# Changing a minibinder against TsaE

The starting design is a helical minibinder of 67 residues, and it has no well-defined place on its target in the predicted complex. That target is the tRNA threonylcarbamoyladenosine biosynthesis protein TsaE from Rhodocyclales, possibly a single domain of it.

Target sequence: MRQIDIRNTRLIKTQGLCPVLDLQRQRCQITSFIRRIIVSHAHPSHDNAPSGSLYLANENATLAAGEQLATALPSRLTIVLRGDLGAGKTTLTRGLLRGLGFTGKVKSPTYTLVEPYKDSRIIVYHFDFYRFTHAEEFLEAGLEEYFEGDGIRIVEWPDRANPYLPAADLEVQLQLSAEGGRTLEFRPLSGEGRTCLERFAASHHH

Starting design: MNPVARALLSAPEESRREFRALSPDERFAVLRRLAEAEEEAEDGSDEGRARRFRRALEEVRRARRRQ

All structures and outcomes here are computed, not measured, and real binding may differ. Each step changes the best binder so far, called the reference, and is compared with it.

## Step 1: p.Arg27Glu

p.Arg27Glu versus the reference: the predicted advantage goes to the reference. The change reverses a charge in the binder's third helix. Neither design docks reliably, so no contact explains the loss.

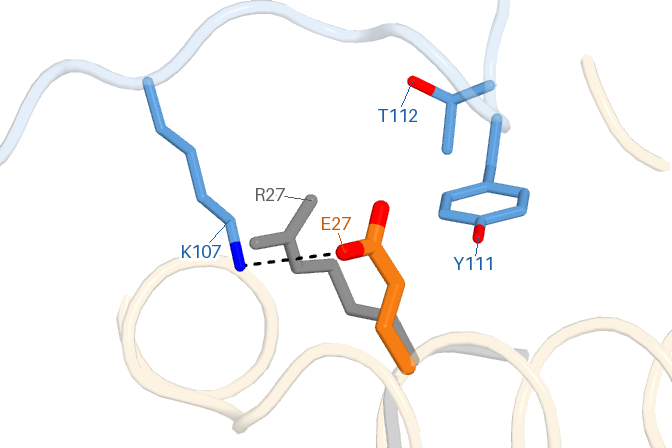
p.Arg27Glu near target Lys107, Tyr111 and Thr112, with the old binder laid onto the new pose (old side chain gray, new one orange, target residues blue). The close-ups each come from a single predicted structure, whose polar contacts are dashed; only those that persist from model to model count as bonds in the text.

## Step 2: p.Phe19Ser

The p.Phe19Ser variant is a weaker predicted binder than the reference. An aromatic ring in the second helix gives way to a small hydroxyl group. This removes nonpolar surface, but the placement is too uncertain to say what that surface touches.

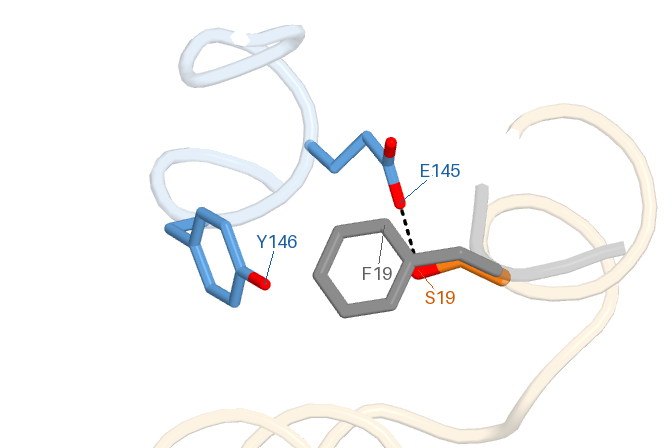
p.Phe19Ser near target Glu145 and Tyr146, with the old binder laid onto the new pose.

## Step 3: p.Asn2Tyr and p.Asp25Val

With p.Asn2Tyr and p.Asp25Val present, the binder's hold is expected to loosen. The N-terminal loop gains a ring and the third helix loses a negative charge. The binder remains unsettled, and the two effects cannot be separated.

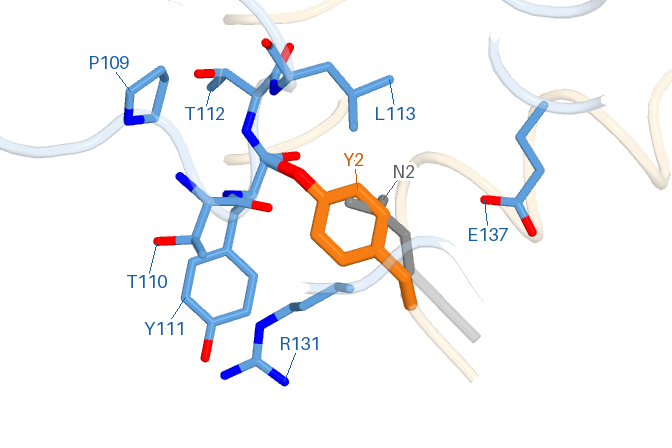
p.Asn2Tyr with target residues including Thr110, Tyr111, Arg131 and Glu137.

## Step 4: p.Arg27Val

The predicted affinity with p.Arg27Val trails that of the reference. Valine is short, uncharged and less suited to a helix than arginine, but there is no dependable interface against which to judge these differences.

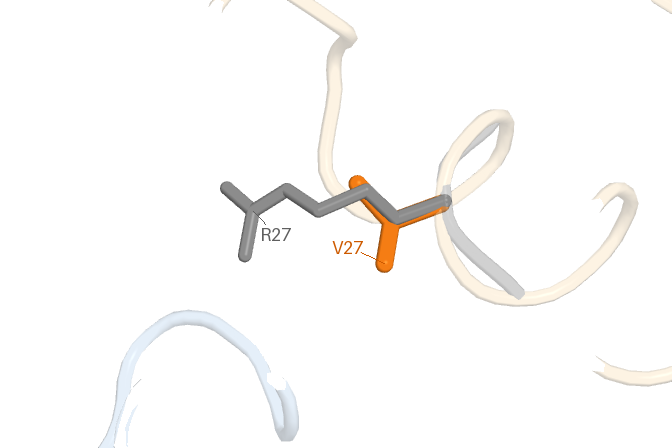
p.Arg27Val, with the old binder laid onto the new pose and no target residue close enough to draw.

## Step 5: p.Arg27Met

Computed affinity following p.Arg27Met turns out lower. Methionine keeps much of arginine's length and suits a helix, yet the docking stays uncertain. Glutamate, valine and methionine all remove the positive charge, which may be their shared drawback.

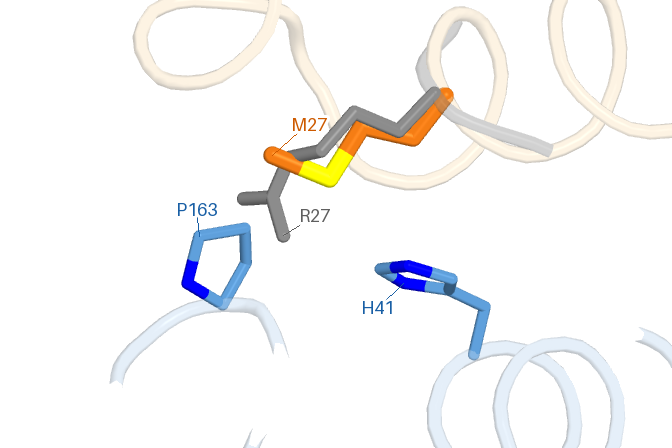
p.Arg27Met near target His41 and Pro163, with the old binder laid onto the new pose.

## Step 6: p.Ala5Gln

Variant p.Ala5Gln gives a predicted loss of affinity. A methyl group in the first helix becomes a longer, polar side chain. With no trustworthy contacts before or after, the cause is unclear.

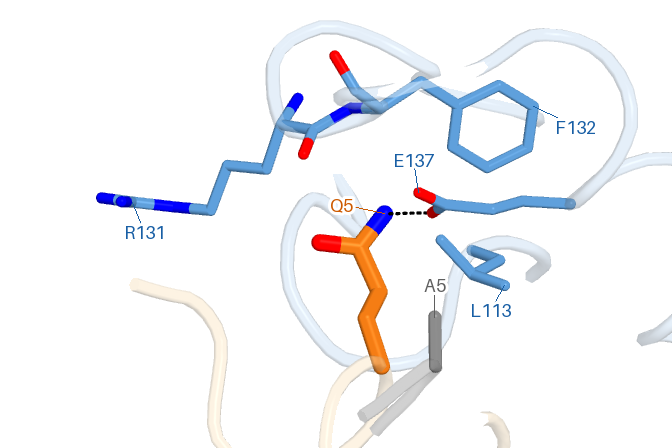
p.Ala5Gln with target Leu113, Arg131, Phe132 and Glu137.

## Step 7: p.Ala35Val

Between p.Ala35Val and the reference, predicted binding favors the reference. The change adds branched bulk to the third helix. Valine's lower helix preference could contribute, but the binder still has no clear site to inspect.

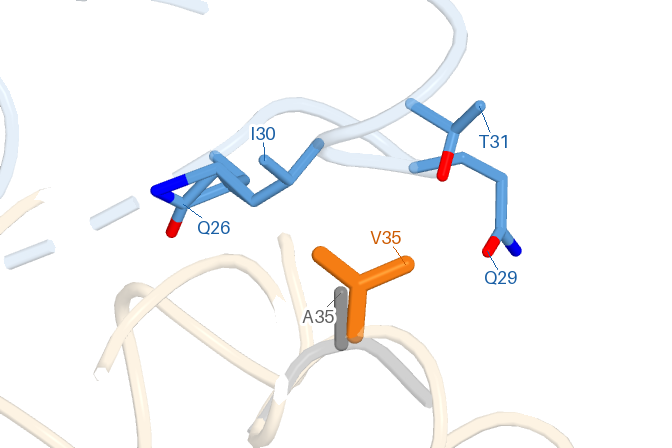
p.Ala35Val near target Gln26, Gln29, Ile30 and Thr31, with the old binder laid onto the new pose.

## Step 8: p.Phe28Gln

Set against the reference, the p.Phe28Gln variant is modelled as a weaker binder. An amide replaces a hydrophobic ring in the third helix. The position on the target remains unresolved, so the loss cannot be traced to a contact.

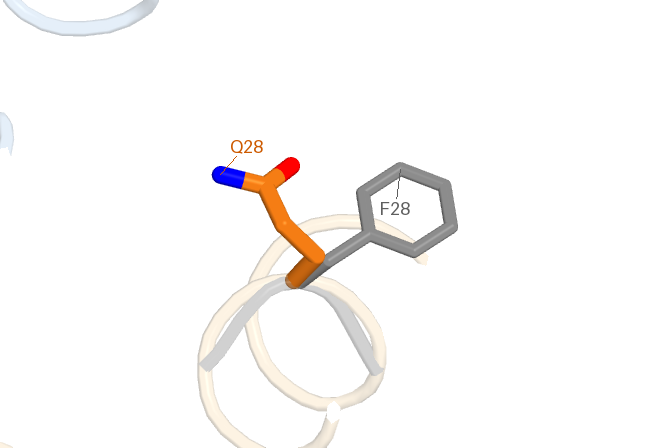
p.Phe28Gln, with the old binder laid onto the new pose and no target residue close enough to draw.

## Step 9: p.Asn2His and p.Leu31Phe

With p.Asn2His and p.Leu31Phe together, the predicted hold tightens greatly, and the binder takes up a defined position for the first time.

In the N-terminal loop, binder His2 hydrogen-bonds to the backbone of target Thr110 and lies against target Tyr111, Leu113, Arg131 and Phe132. Its own backbone hydrogen-bonds to target Glu137. Histidine offers both a flat face for packing and ring nitrogens for polar bonding, which plausibly suits this mixed pocket.

In the third helix, binder Phe31 rests on a largely hydrophobic patch formed by target Val114, Ala141, Leu143 and Tyr146, where a broad ring may cover more than leucine can. The gain belongs to the pair, and both changes enter the reference.

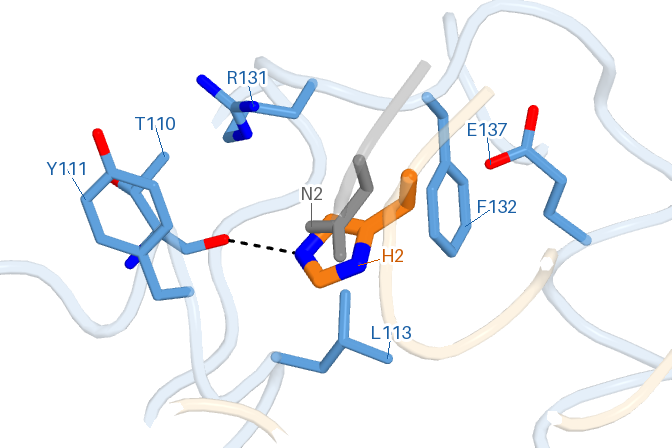
p.Asn2His with target Thr110, Tyr111, Leu113, Arg131, Phe132 and Glu137.

## Step 10: p.Leu8Ile

The predicted affinity conferred by p.Leu8Ile exceeds that of the reference. Leu8, in the binder's first helix, packs against target Ala141, whereas Ile8 only grazes target Glu140 and Ala141. Elsewhere, binder Pro24 comes to rest on target Glu145. Since direct contact at position 8 lessens, the benefit may come from a small shift in how the helices sit. Ile8 is carried forward.

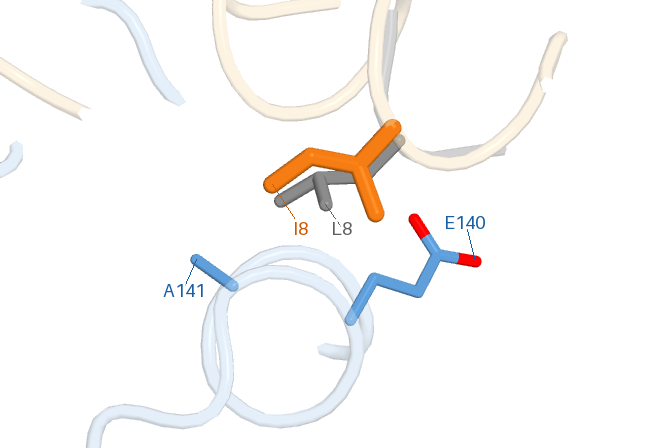
p.Leu8Ile with target Glu140 and Ala141.

## Step 11: p.Glu42Arg

Modelled affinity following p.Glu42Arg is much lower. Neither side chain at this binder loop position keeps a lasting contact with the target. Binder Arg20 even gains a hydrogen bond to the backbone of target Leu139, so the contacts do not explain the drop. The charge reversal may disturb the binder itself. Glu42 stays.

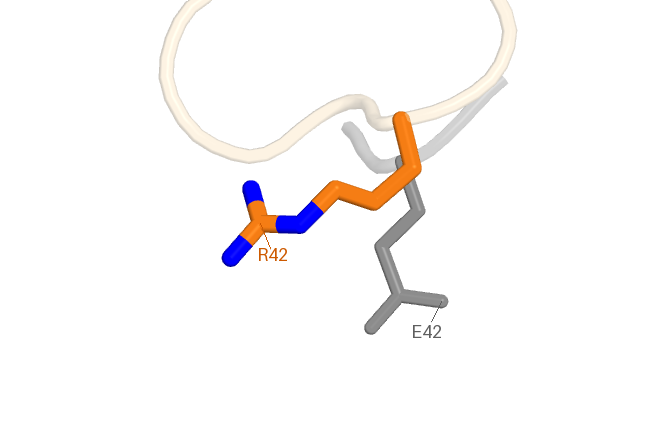
p.Glu42Arg, with no target residue close enough to draw.

## Step 12: p.His2Arg and p.Phe31Leu

The variant with p.His2Arg and p.Phe31Leu shows a large predicted loss. The binder no longer docks reliably, so neither the pocket contacts of His2 nor the hydrophobic packing of Phe31 has a clear replacement. A long cation may sit poorly beside target Arg131, and leucine offers less surface than phenylalanine, but the blame cannot be divided. The reference keeps both rings.

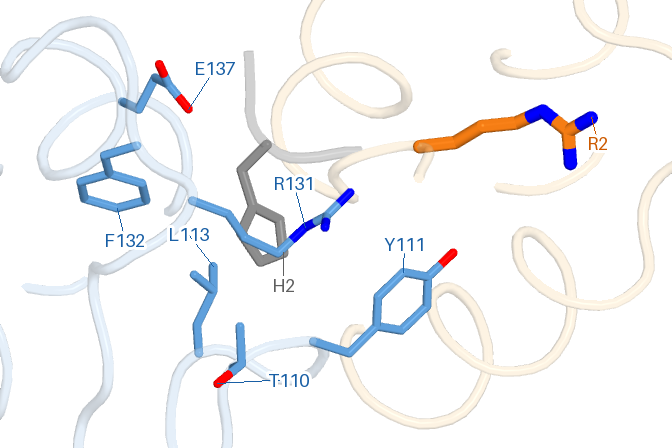
p.His2Arg with target Thr110, Tyr111, Arg131 and Glu137, the variant laid onto the earlier design's pose.

## Step 13: p.Ala5Val

p.Ala5Val versus the reference: the predicted advantage goes to the variant. Both alanine and valine at this first-helix position pack against target Glu137, and binder Phe31 now also reaches target Leu113. The compact nonpolar side chain may fill the space more snugly and help seat the ring. Glutamine fared worse here, though in a design with no settled position. Val5 joins the reference.

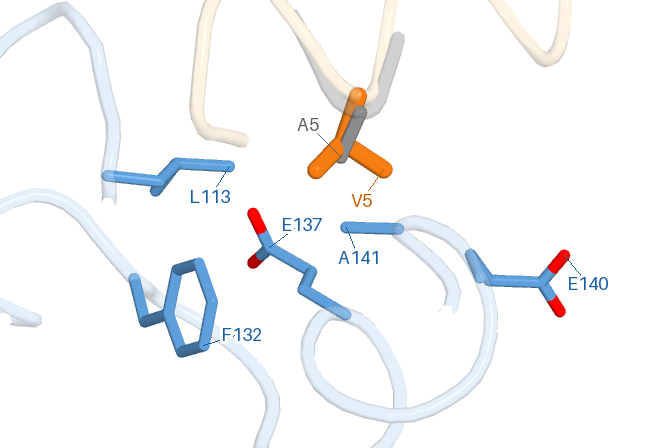
p.Ala5Val with target Leu113, Phe132, Glu137, Glu140 and Ala141.

## Step 14: p.His2Trp

The p.His2Trp variant is a far weaker predicted binder than the reference. Binder Trp2 retains the backbone bond to target Glu137 and still touches target Tyr111, Leu113 and Phe132. However, its hydrogen bond to the target backbone moves from Thr110 to Tyr111, and it packs against Thr112 in place of Arg131. Binder Phe31 also loses target Leu113. The larger ring probably cannot sit as histidine does. His2 stays.

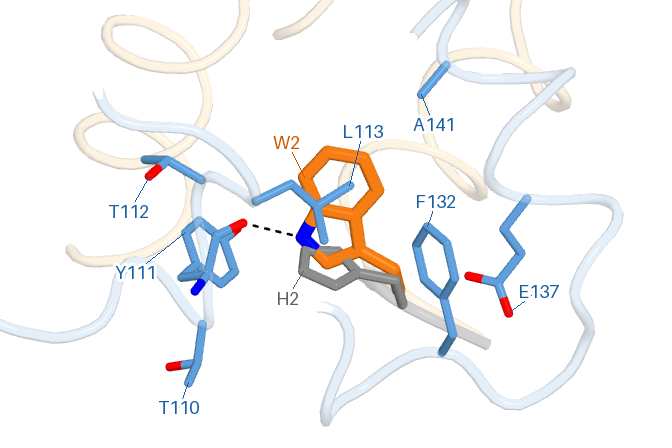
p.His2Trp with target residues including Thr110, Tyr111, Thr112, Leu113 and Phe132.

## Step 15: p.Leu22Phe

With p.Leu22Phe present, the binder's hold is expected to stay about the same. Both side chains at this binder loop position merely brush target Glu145, so the ring seems to find no extra surface to use. Leu22 is retained.

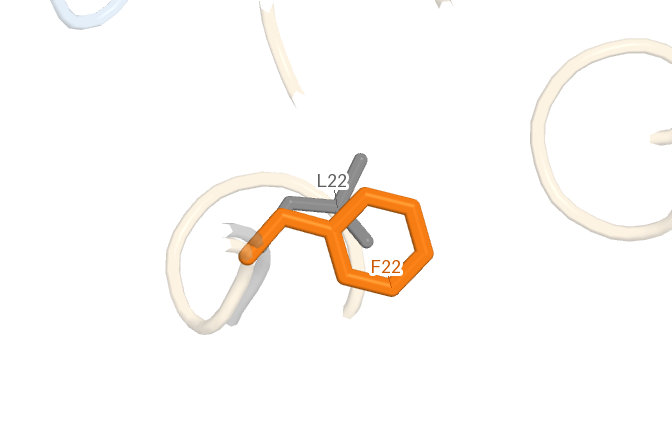
p.Leu22Phe, with no target residue close enough to draw.

## Step 16: p.Val4Met

The predicted affinity with p.Val4Met roughly equals that of the reference. Val4, in the binder's first helix, packs against target Leu113. The longer Met4 adds target Tyr111, as does binder Pro3. Meanwhile, binder Met1 loses its packing against target Glu137, and binder Phe31 loses target Leu113 and Tyr146. These gains and losses appear to cancel, and Val4 stays.

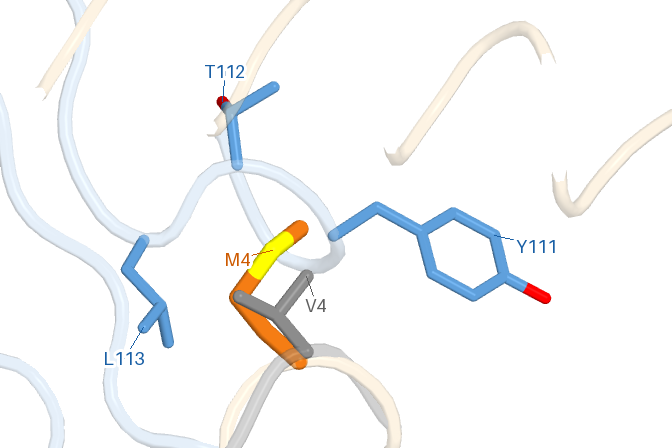
p.Val4Met with target Tyr111, Thr112 and Leu113.

## Step 17: p.His2Leu

Predicted affinity following p.His2Leu turns out much lower. Binder Leu2 touches target Tyr111, Leu113, Arg131 and Phe132 just as histidine does, but the hydrogen bonds to target Thr110 and Glu137 disappear. Taken with tryptophan, this suggests that filling the pocket is not enough and that a correctly placed polar group matters. His2 is retained.

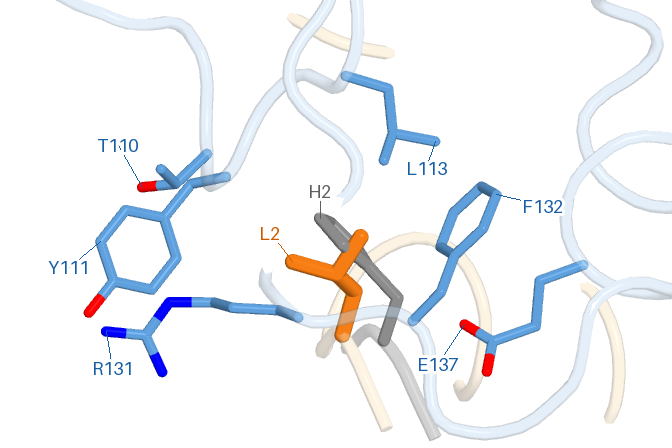
p.His2Leu with target Thr110, Tyr111, Leu113, Arg131, Phe132 and Glu137.

## The resulting design

The best design is the reference from step 13, carrying p.Asn2His, p.Ala5Val, p.Leu8Ile and p.Leu31Phe. It has a well-defined modelled interface and is predicted to bind far better than the start.

Final design: MHPVVRAILSAPEESRREFRALSPDERFAVFRRLAEAEEEAEDGSDEGRARRFRRALEEVRRARRRQ

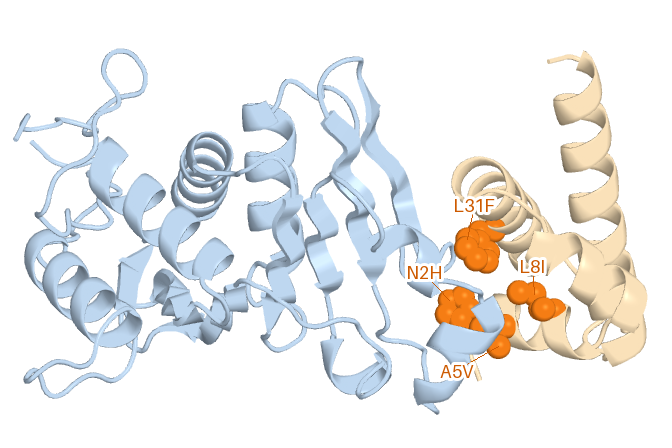
The whole final complex, with the target pale blue, the binder pale orange and the side chains that differ from the start as orange spheres.

## What this target wants from a binder

The predictions favor a compact, hydrogen-bonding ring at binder position 2. Histidine there packs among target Tyr111, Leu113, Arg131 and Phe132 while bonding to the Thr110 backbone. Next to it, they favor modest nonpolar side chains: Val5 against target Glu137, Val4 against target Leu113, and isoleucine over leucine at position 8.

The other main patch, target Thr112 to Val114 with Ala141, Leu143 and Tyr146, appears to suit an aromatic ring at binder position 31, although Phe31 is never tested alone. Around it, binder Phe28 covers target Val114 to Pro116, Phe19 meets target Ala141, Pro24 meets target Glu145 and Tyr146, and Ala35 meets target Tyr111 and Thr112.

Complementary charges complete the modelled interface: binder Arg27 forms a salt bridge with target Glu145, and binder Asp25 with target Lys118. The losses on changing positions 19, 25, 27, 28 and 35 fit these roles, but they arise in undocked designs and are only indirect support.

The predictions argue against an oversized or purely hydrophobic side chain at position 2, and against arginine at position 42 despite its lack of steady target contact. Extra bulk at positions 4 and 22 brings no expected benefit.